The target was a DUF1311 domain-containing protein from Hyphomicrobiales. Its binding site combined helices and loops, with acidic and polar side chains lying among hydrophobic ones. The binder was a nanobody (VHH).

Target sequence: MRKIARLITPLLLVPLFLGAPTRPAKAQADFDCKAPQTQMAMNVCAGEDYQAADEELNAVWSDLRDARRDSSTWQAILDAQRLWIPFRDAHCNAEAALYEGGSIQPLIRFSCLAHTTRQRTAQLRDLLMQP

Starting nanobody: QVQLVESGGGSVQAGGSLRLSCAASGRTSSLKVMAWFRQAPGKERENVAVIIFRHDITYYAESVKGRFTISRDNAKNTVYLQMNSLKPEDTAVYYCAAGTKLKGFPLQPEEYNYWGQGTQVTVSS

Computed backbone of the complex, before any changes:
Amino acid sequence: MRKIARLITPLLLVPLFLGAPTRPAKAQADFDCKAPQTQMAMNVCAGEDYQAADEELNAVWSDLRDARRDSSTWQAILDAQRLWIPFRDAHCNAEAALYEGGSIQPLIRFSCLAHTTRQRTAQLRDLLMQP
Amino acid sequence: QVQLVESGGGSVQAGGSLRLSCAASGRTSSLKVMAWFRQAPGKERENVAVIIFRHDITYYAESVKGRFTISRDNAKNTVYLQMNSLKPEDTAVYYCAAGTKLKGFPLQPEEYNYWGQGTQVTVSS
């Protein structure tokens, strides 16, 4: 029997924050997203558009948190966001499932994610603009 | 059954603009995609622009990117092609097409279920 003391190694060295996107340098597959010509290029460009939509959301969220985190309304705002994230993912998976087996499926999923995320960003901006 | 009717073709000088319309009627609820194709004399029909109805996803041929815009008015079942900065090489018959199935991109012409009769666009020097 090895008598090694049980050192509790906390697995929490990686902070759970969505605001640390380290994008790799432009990769070997540089697509022209103004006029993608293949399904692969369309899928990649839709993924990049979703990433841009997510970055916009996070920027507005940061402003909203800074404006409201000490208000009595903050918990309700936070609760809504916590419900929205898994809803977005589940809804866009459901839309994509209608195209299962097709090479277009990632395009539909990412386009859904980008669209839904931009709608949410507009809602958060409206909350930020309230007195 | 779906009927497609194009309009808005005509003659214009290079650098000018035209707007094509394609009105869909009949059993339009099954449509998933609409597209513009063009055919110049002696050439094969080529895809110009596509709009996928789910989230209005658009595609453009390289030769028209930045100059042409496809858009949709869902309330009128109408798709538009705004053509700006027209060149003589844009001269062709333009066809509207619509499809009910969407597996992958690009869609071949035979995958489109419905076609309009075409509208002439002529761009003079």
């Amino acid at each position: 029997m090895r008598k090694i003391a049980r050192l509790i190694t906390p697995l929490l060295l990686v902070p759970l924050f969505l605001g640390a996107p380290t994008r790799p340098a432009k990769a070997q597959a540089d697509f022209d997203c103004k006029a993608p010509q293949t399904q692969m290029a369309m899928n990649v460009c839709a993924g990049e558009d979703y990433q841009a939509a997510d970055e916009e959301l996070n920027a507005v969220w940061s402003d909203l948190r800074d404006a409201r985190r000490d208000s009595s309304t903050w918990q309700a705002i936070l609760d809504a966001q916590r419900l929205w994230i898994p809803f977005r993912d589940a809804h866009c998976n459901a839309e994509a499932a209608l195209y299962e087996g097709g090479s277009i499926q990632p395009l539909i999923r990412f386009s859904c994610l980008a669209h839904t995320t931009r709608q949410r960003t507009a809602q958060l901006r409206d909350l930020l603009m309230q007195p | 059954q779906v009927q497609l009717v194009e309009s808005g073709g005509g003659s214009v000088q290079a650098g000018g603009s035209l707007r094509l319309s394609c009105a869909a009627s009949g059993r339009t609820s099954s449509l998933k995609v609409m597209a513009w194709f063009r055919q110049a004399p002696g050439k094969e029909r080529e895809n110009v622009a596509v709009i996928i109805f789910r989230h209005d996803i658009t595609y453009y041929a390289e030769s028209v990117k930045g100059r042409f815009t496809i858009s949709r008015d869902n309330a009128k079942n109408t798709v538009y092609l705004q053509m700006n900065s027209l060149k003589p090489e844009d001269t062709a018959v333009y066809y509207c097409a619509a499809g009910t199935k969407l597996k992958g991109f690009p869609l071949q012409p035979e995958e489109y279920n419905y076609w309009g009769q075409g509208t002439q666009v002529t761009v003079s020097s």

All structures were computed, so every effect on binding is a prediction rather than a measurement. Residues are numbered sequentially along each chain, not by an antibody scheme. Each variant was compared with the working design, the best so far, which was initially the starting nanobody.

## G104D

Gly104, in the binder's CDR3, only grazed target Gln39, Ser103 and Ile104. The swap to aspartate was predicted to be neutral and was not kept. Asp104 hydrogen-bonded to the side chain and backbone of target Ser103, perhaps only repaying the cost of taking a charge out of water.

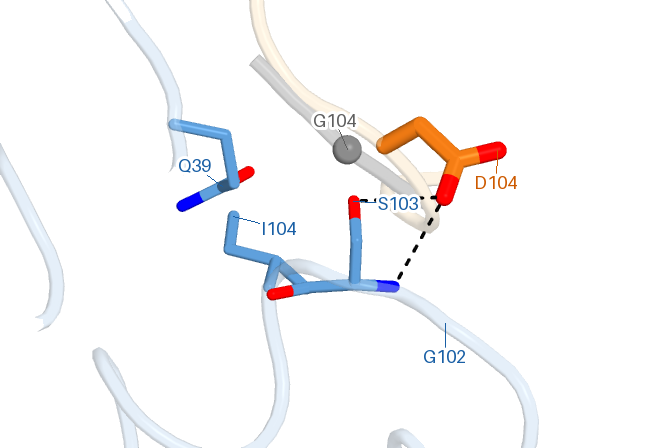
G104D with target Gln39, Gly102, Ser103 and Ile104; close-ups show the old side chain gray, the new one orange and target residues blue. Dashes in these pictures mark polar contacts in a single prediction; the description keeps to bonds found in a majority of the models.

## R54W

Arg54 in CDR2 formed a salt bridge with target Glu95 and lay against both it and Ile108. With tryptophan there, predicted binding was far weaker, and arginine stayed. The variant could not be placed reliably on the target; the bulky ring may have been hard to accommodate.

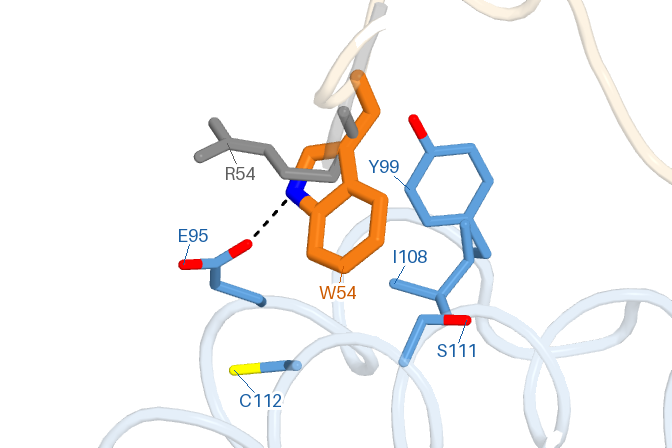
R54W with target Glu95, Tyr99, Ile108, Ser111 and Cys112.

## F105Y

Phe105 in CDR3 rested on target Met42 and hydrogen-bonded through its backbone to Gln39. Tyrosine left predicted binding about the same and was not adopted. Tyr105 retained the Met42 contact and a backbone bond to Gln39, suggesting that the added hydroxyl offered little.

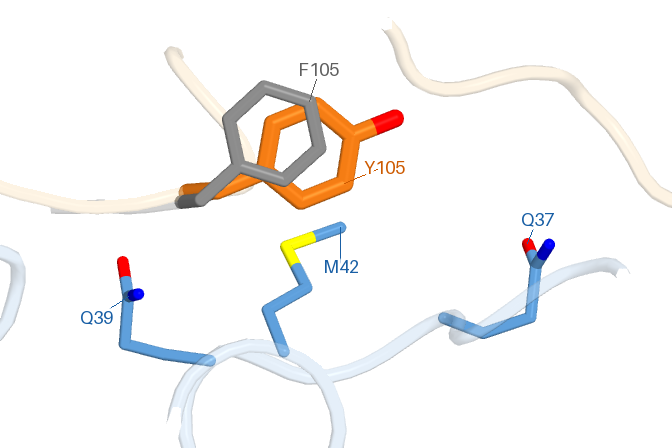
F105Y with target Gln37, Gln39 and Met42.

## Y59R

Tyr59 in CDR2 touched target Pro36 and Gln37, hydrogen-bonding to the latter. Arginine was predicted to be neutral, so tyrosine remained. Arg59 met target Met42 instead, and binder Phe105 reached target Ile104, apparently an even trade.

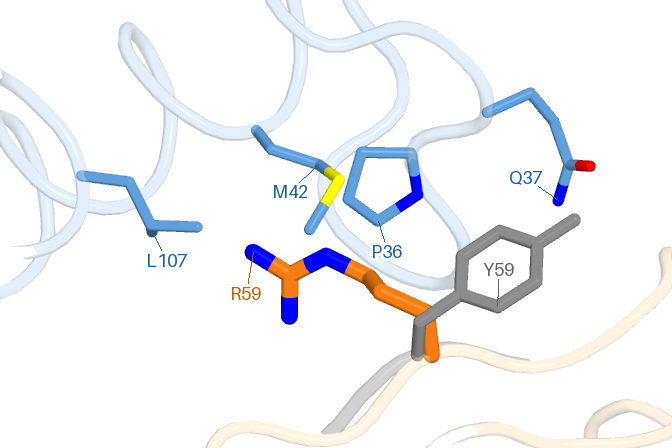
Y59R with target Pro36, Gln37, Met42 and Leu107.

## F105R

Arginine replaced binder Phe105, which contacted target Gln39 and Met42. The modelled interaction got much weaker, and the swap was dropped. No dependable bound structure emerged, but a long, charged side chain may be poorly suited to the surface around Met42.

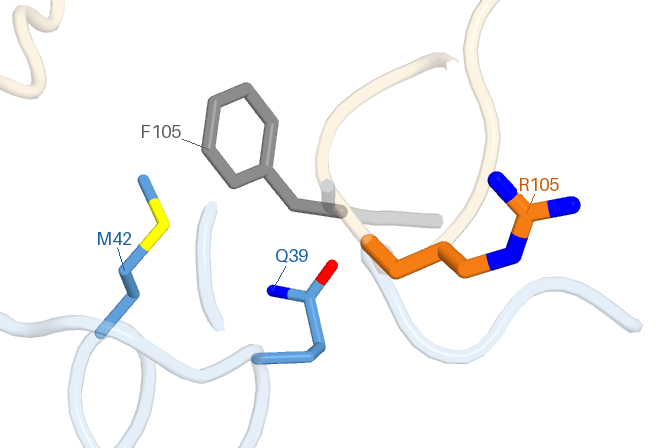
F105R laid onto the earlier design's pose, with target Gln39 and Met42.

## Y59M

Binder Tyr59, next to target Pro36 and Gln37, became methionine. Predicted binding hardly moved, and the working design stood. Met59 lacked the hydrogen bond but touched target Gln37 and Met42, while binder Phe105 gained target Ile104. The new packing plausibly offset the loss.

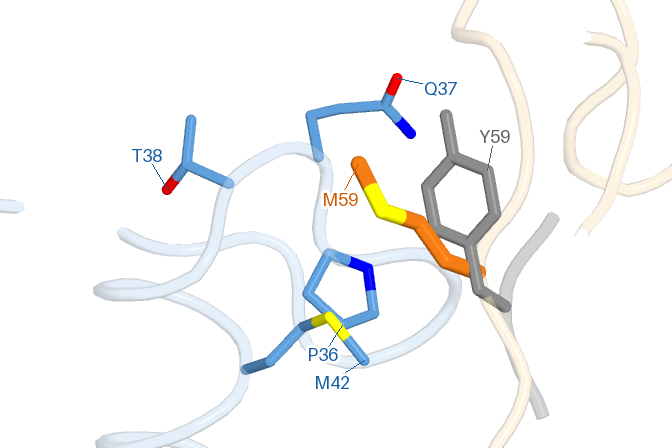
Y59M with target Pro36, Gln37, Thr38 and Met42.

## L102H

Leu102 in CDR3 nestled against target Tyr99 and Ile104. Histidine was predicted to be deleterious and was not retained. Its contacts were uncertain, though a polar ring probably matched this hydrophobic patch less well than leucine did.

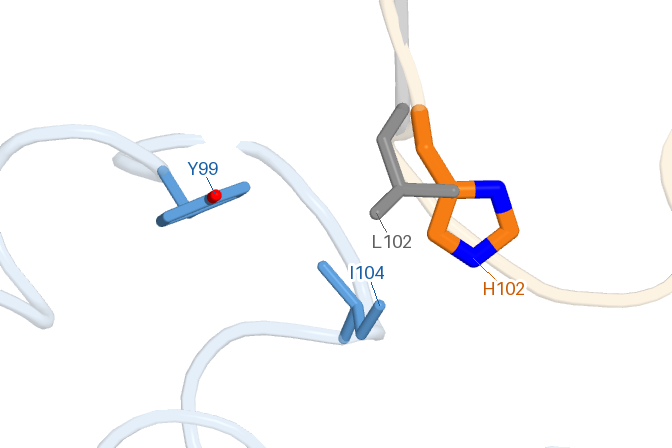
L102H with target Tyr99 and Ile104.

## K103D

Lys103 in CDR3 made backbone-to-backbone hydrogen bonds with target Ser103 and Ile104. Aspartate was predicted to weaken binding, so lysine stayed. Of those bonds, only the one to Ser103 survived. Binder Arg54, Tyr60 and Lys65 also lost interactions with target Ile108, Gln37 and Asp32, respectively. The charge reversal may have shifted the binder, and new packing elsewhere apparently did not compensate.

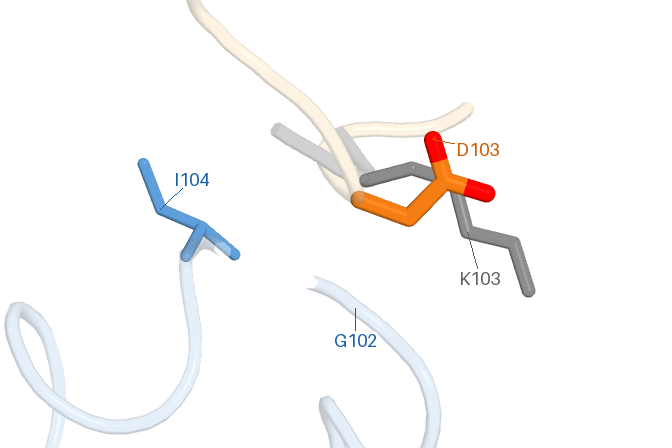
K103D with target Gly102 and Ile104.

## I57K

Ile57 in CDR2 sat against target Leu107 and Ser111. Lysine was predicted to strengthen binding, and this variant became the working design. Lys57 kept only the Ser111 contact, while binder Phe105 gained target Ile104 and binder Arg54 lost target Ile108. These changes do not readily explain the gain. A positive charge might suit nearby target Asp49, although no salt bridge appeared.

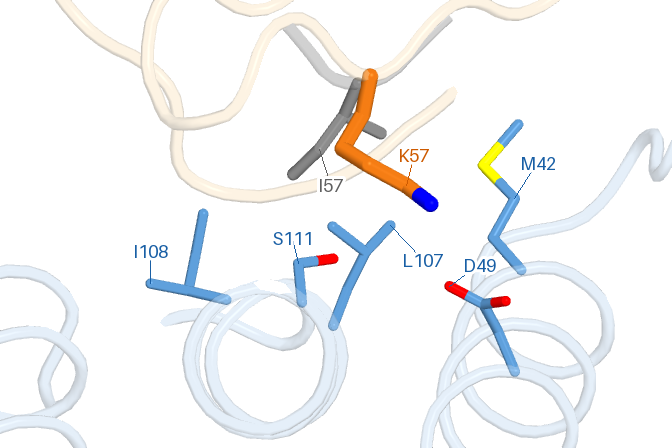
I57K with target Met42, Asp49, Leu107, Ile108 and Ser111.

## H55Y

His55 in CDR2 hydrogen-bonded to target Glu95 and touched Ser111, Cys112 and His115. The swap to tyrosine was predicted to be neutral and was set aside. Tyr55 preserved those contacts and added packing against Glu95, but binder Lys57 left target Ser111, possibly cancelling any benefit.

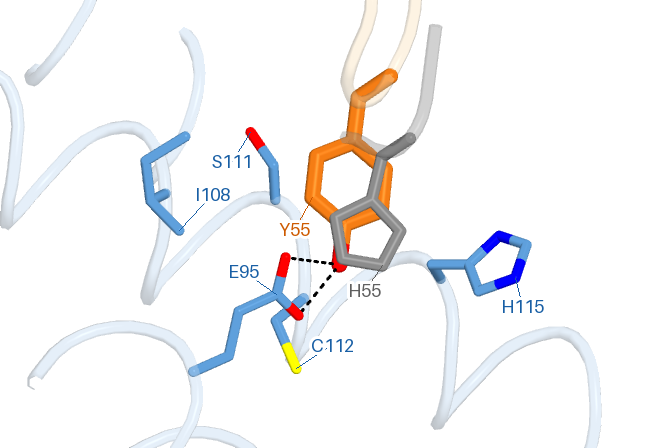
H55Y with target Glu95, Ile108, Ser111, Cys112 and His115.

## L102F

Binder Leu102, now touching only target Ile104, was changed to phenylalanine. Predicted binding was much weaker, and leucine was retained. The binding geometry could not be established. Since phenylalanine is also hydrophobic, size or shape was the likelier problem.

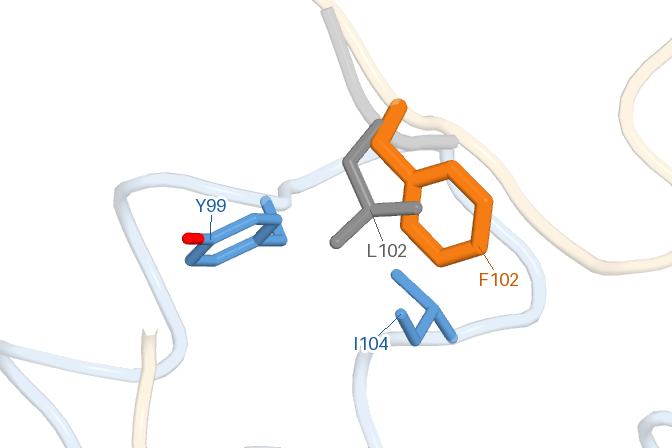
L102F with target Tyr99 and Ile104.

## F105N

Asparagine replaced binder Phe105, which by now lay against target Met42 and Ile104 and bonded through its backbone to Gln39. The modelled interaction got stronger, and the working design became I57K+F105N.

Asn105 kept the Gln39 and Met42 contacts and added a hydrogen bond to the backbone of target Gln37. Binder Lys65 and Lys103 gained bonds to the target backbone at Lys34 and Glu100, and binder Lys32 met target Tyr99, although Lys65 lost its salt bridge to target Asp32. A short, neutral amide probably suited the exposed backbone of this target loop.

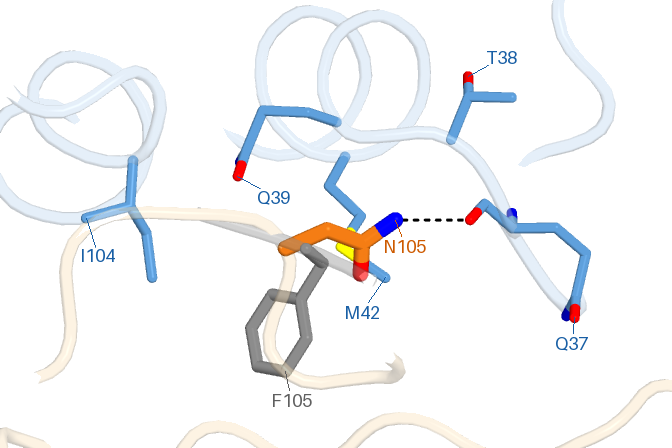
F105N with target Gln37, Thr38, Gln39, Met42 and Ile104.

## L102Y

Binder Leu102, still against target Ile104, was swapped for tyrosine. This was predicted to be strongly deleterious and was discarded. No trustworthy complex was obtained. With histidine and phenylalanine also disfavored, the position seemed to accommodate a branched aliphatic side chain better than a flat ring.

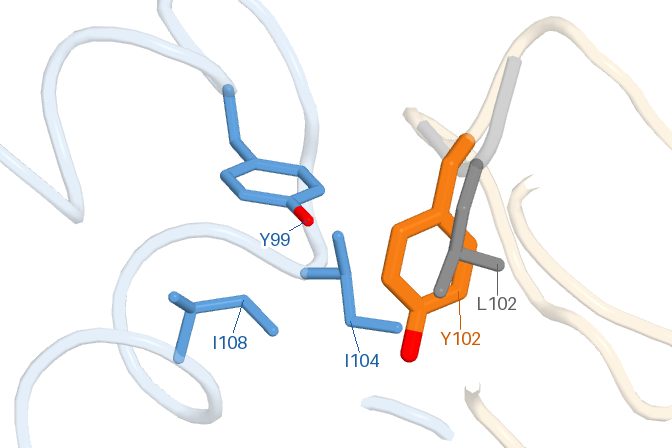
L102Y with target Tyr99, Ile104 and Ile108.

## Y59F

In the working design, binder Tyr59 lay against target Pro36, Met42 and Leu107. Phenylalanine left the modelled interaction essentially unchanged and was not carried forward. Phe59 made the same contacts, and binder Lys57 reached target Leu107. The hydroxyl therefore appeared dispensable.

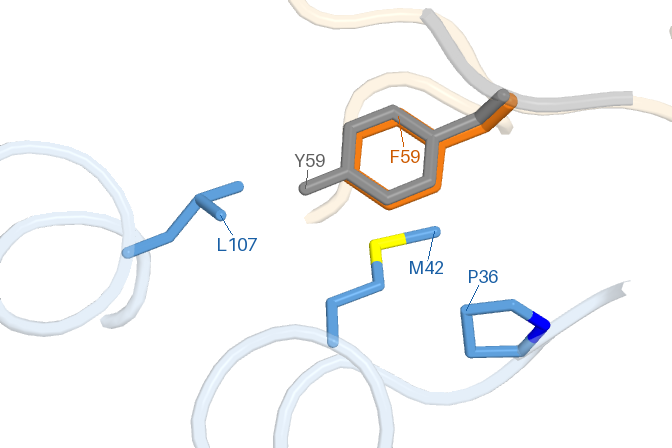
Y59F with target Pro36, Met42 and Leu107.

## R54P

Proline replaced binder Arg54, which still touched target Glu95 and formed a salt bridge with it. The swap was predicted to be neutral, and arginine remained. Pro54 scarcely reached Glu95, implying that the salt bridge contributed little and that tryptophan's earlier penalty owed more to bulk than to lost charge.

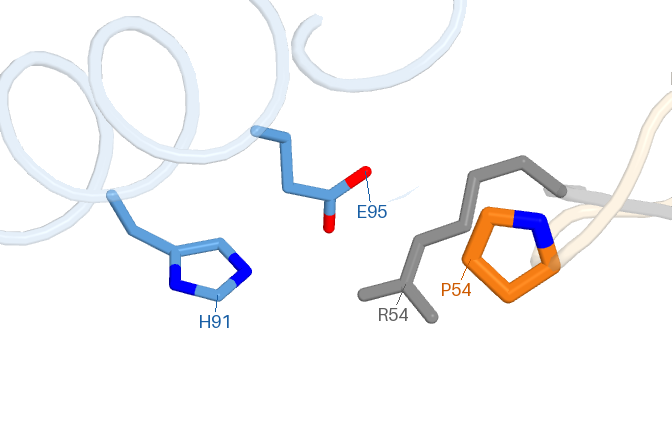
R54P with target His91 and Glu95.

## H55Y on I57K+F105N

Tyrosine again replaced binder His55, which now hydrogen-bonded to target Glu95 and lay against Glu95, Ser111, Cys112 and His115. This time the swap was predicted to be beneficial, and it was kept. Tyr55 had the same partners, while binder Lys32 and Arg54 lost packing against target Tyr99 and Glu95. The contacts do not explain the gain, though the larger ring may have fitted the helical surface better once Asn105 was present.

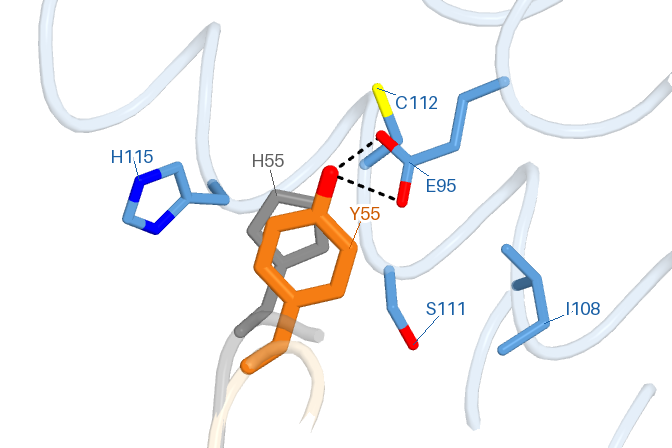
H55Y with target Glu95, Ile108, Ser111, Cys112 and His115.

## The final design and the target's preferences

The best design overall was H55Y+I57K+F105N. Its predicted binding was far stronger than that of the starting nanobody, and its interface was modelled with confidence.

Final sequence: QVQLVESGGGSVQAGGSLRLSCAASGRTSSLKVMAWFRQAPGKERENVAVIIFRYDKTYYAESVKGRFTISRDNAKNTVYLQMNSLKPEDTAVYYCAAGTKLKGNPLQPEEYNYWGQGTQVTVSS

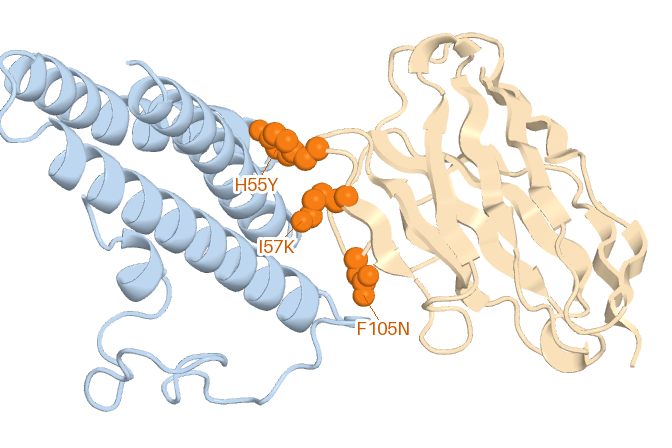
The whole final complex, with the target pale blue, the binder pale orange and side chains that differ from the start as orange spheres.

In CDR3, the predictions favored leucine at 102 against target Ile104, and lysine at 103 with its backbone paired to target Ser103 and Ile104. At 105 they favored a small, neutral amide able to bond to the backbone of target Gln37, while binder Pro106 and Leu107 covered target Met42.

In CDR2, they favored a hydrogen-bonding ring at 55, spanning target Glu95, Ser111, Cys112 and His115. Tyrosine surpassed histidine only after F105N, so a neutral swap can merit retesting. Lysine was preferred to isoleucine at 57, despite having no clear contact in the final complex. Position 59, on target Pro36, Met42 and Leu107, tolerated several sizeable side chains.

The predictions argued against aromatic rings at binder position 102, aspartate at 103, arginine at 105 and tryptophan at 54. Polar contacts alone were a poor guide: neither adding hydrogen bonds at binder position 104 nor removing the salt bridge at 54 appreciably changed predicted binding.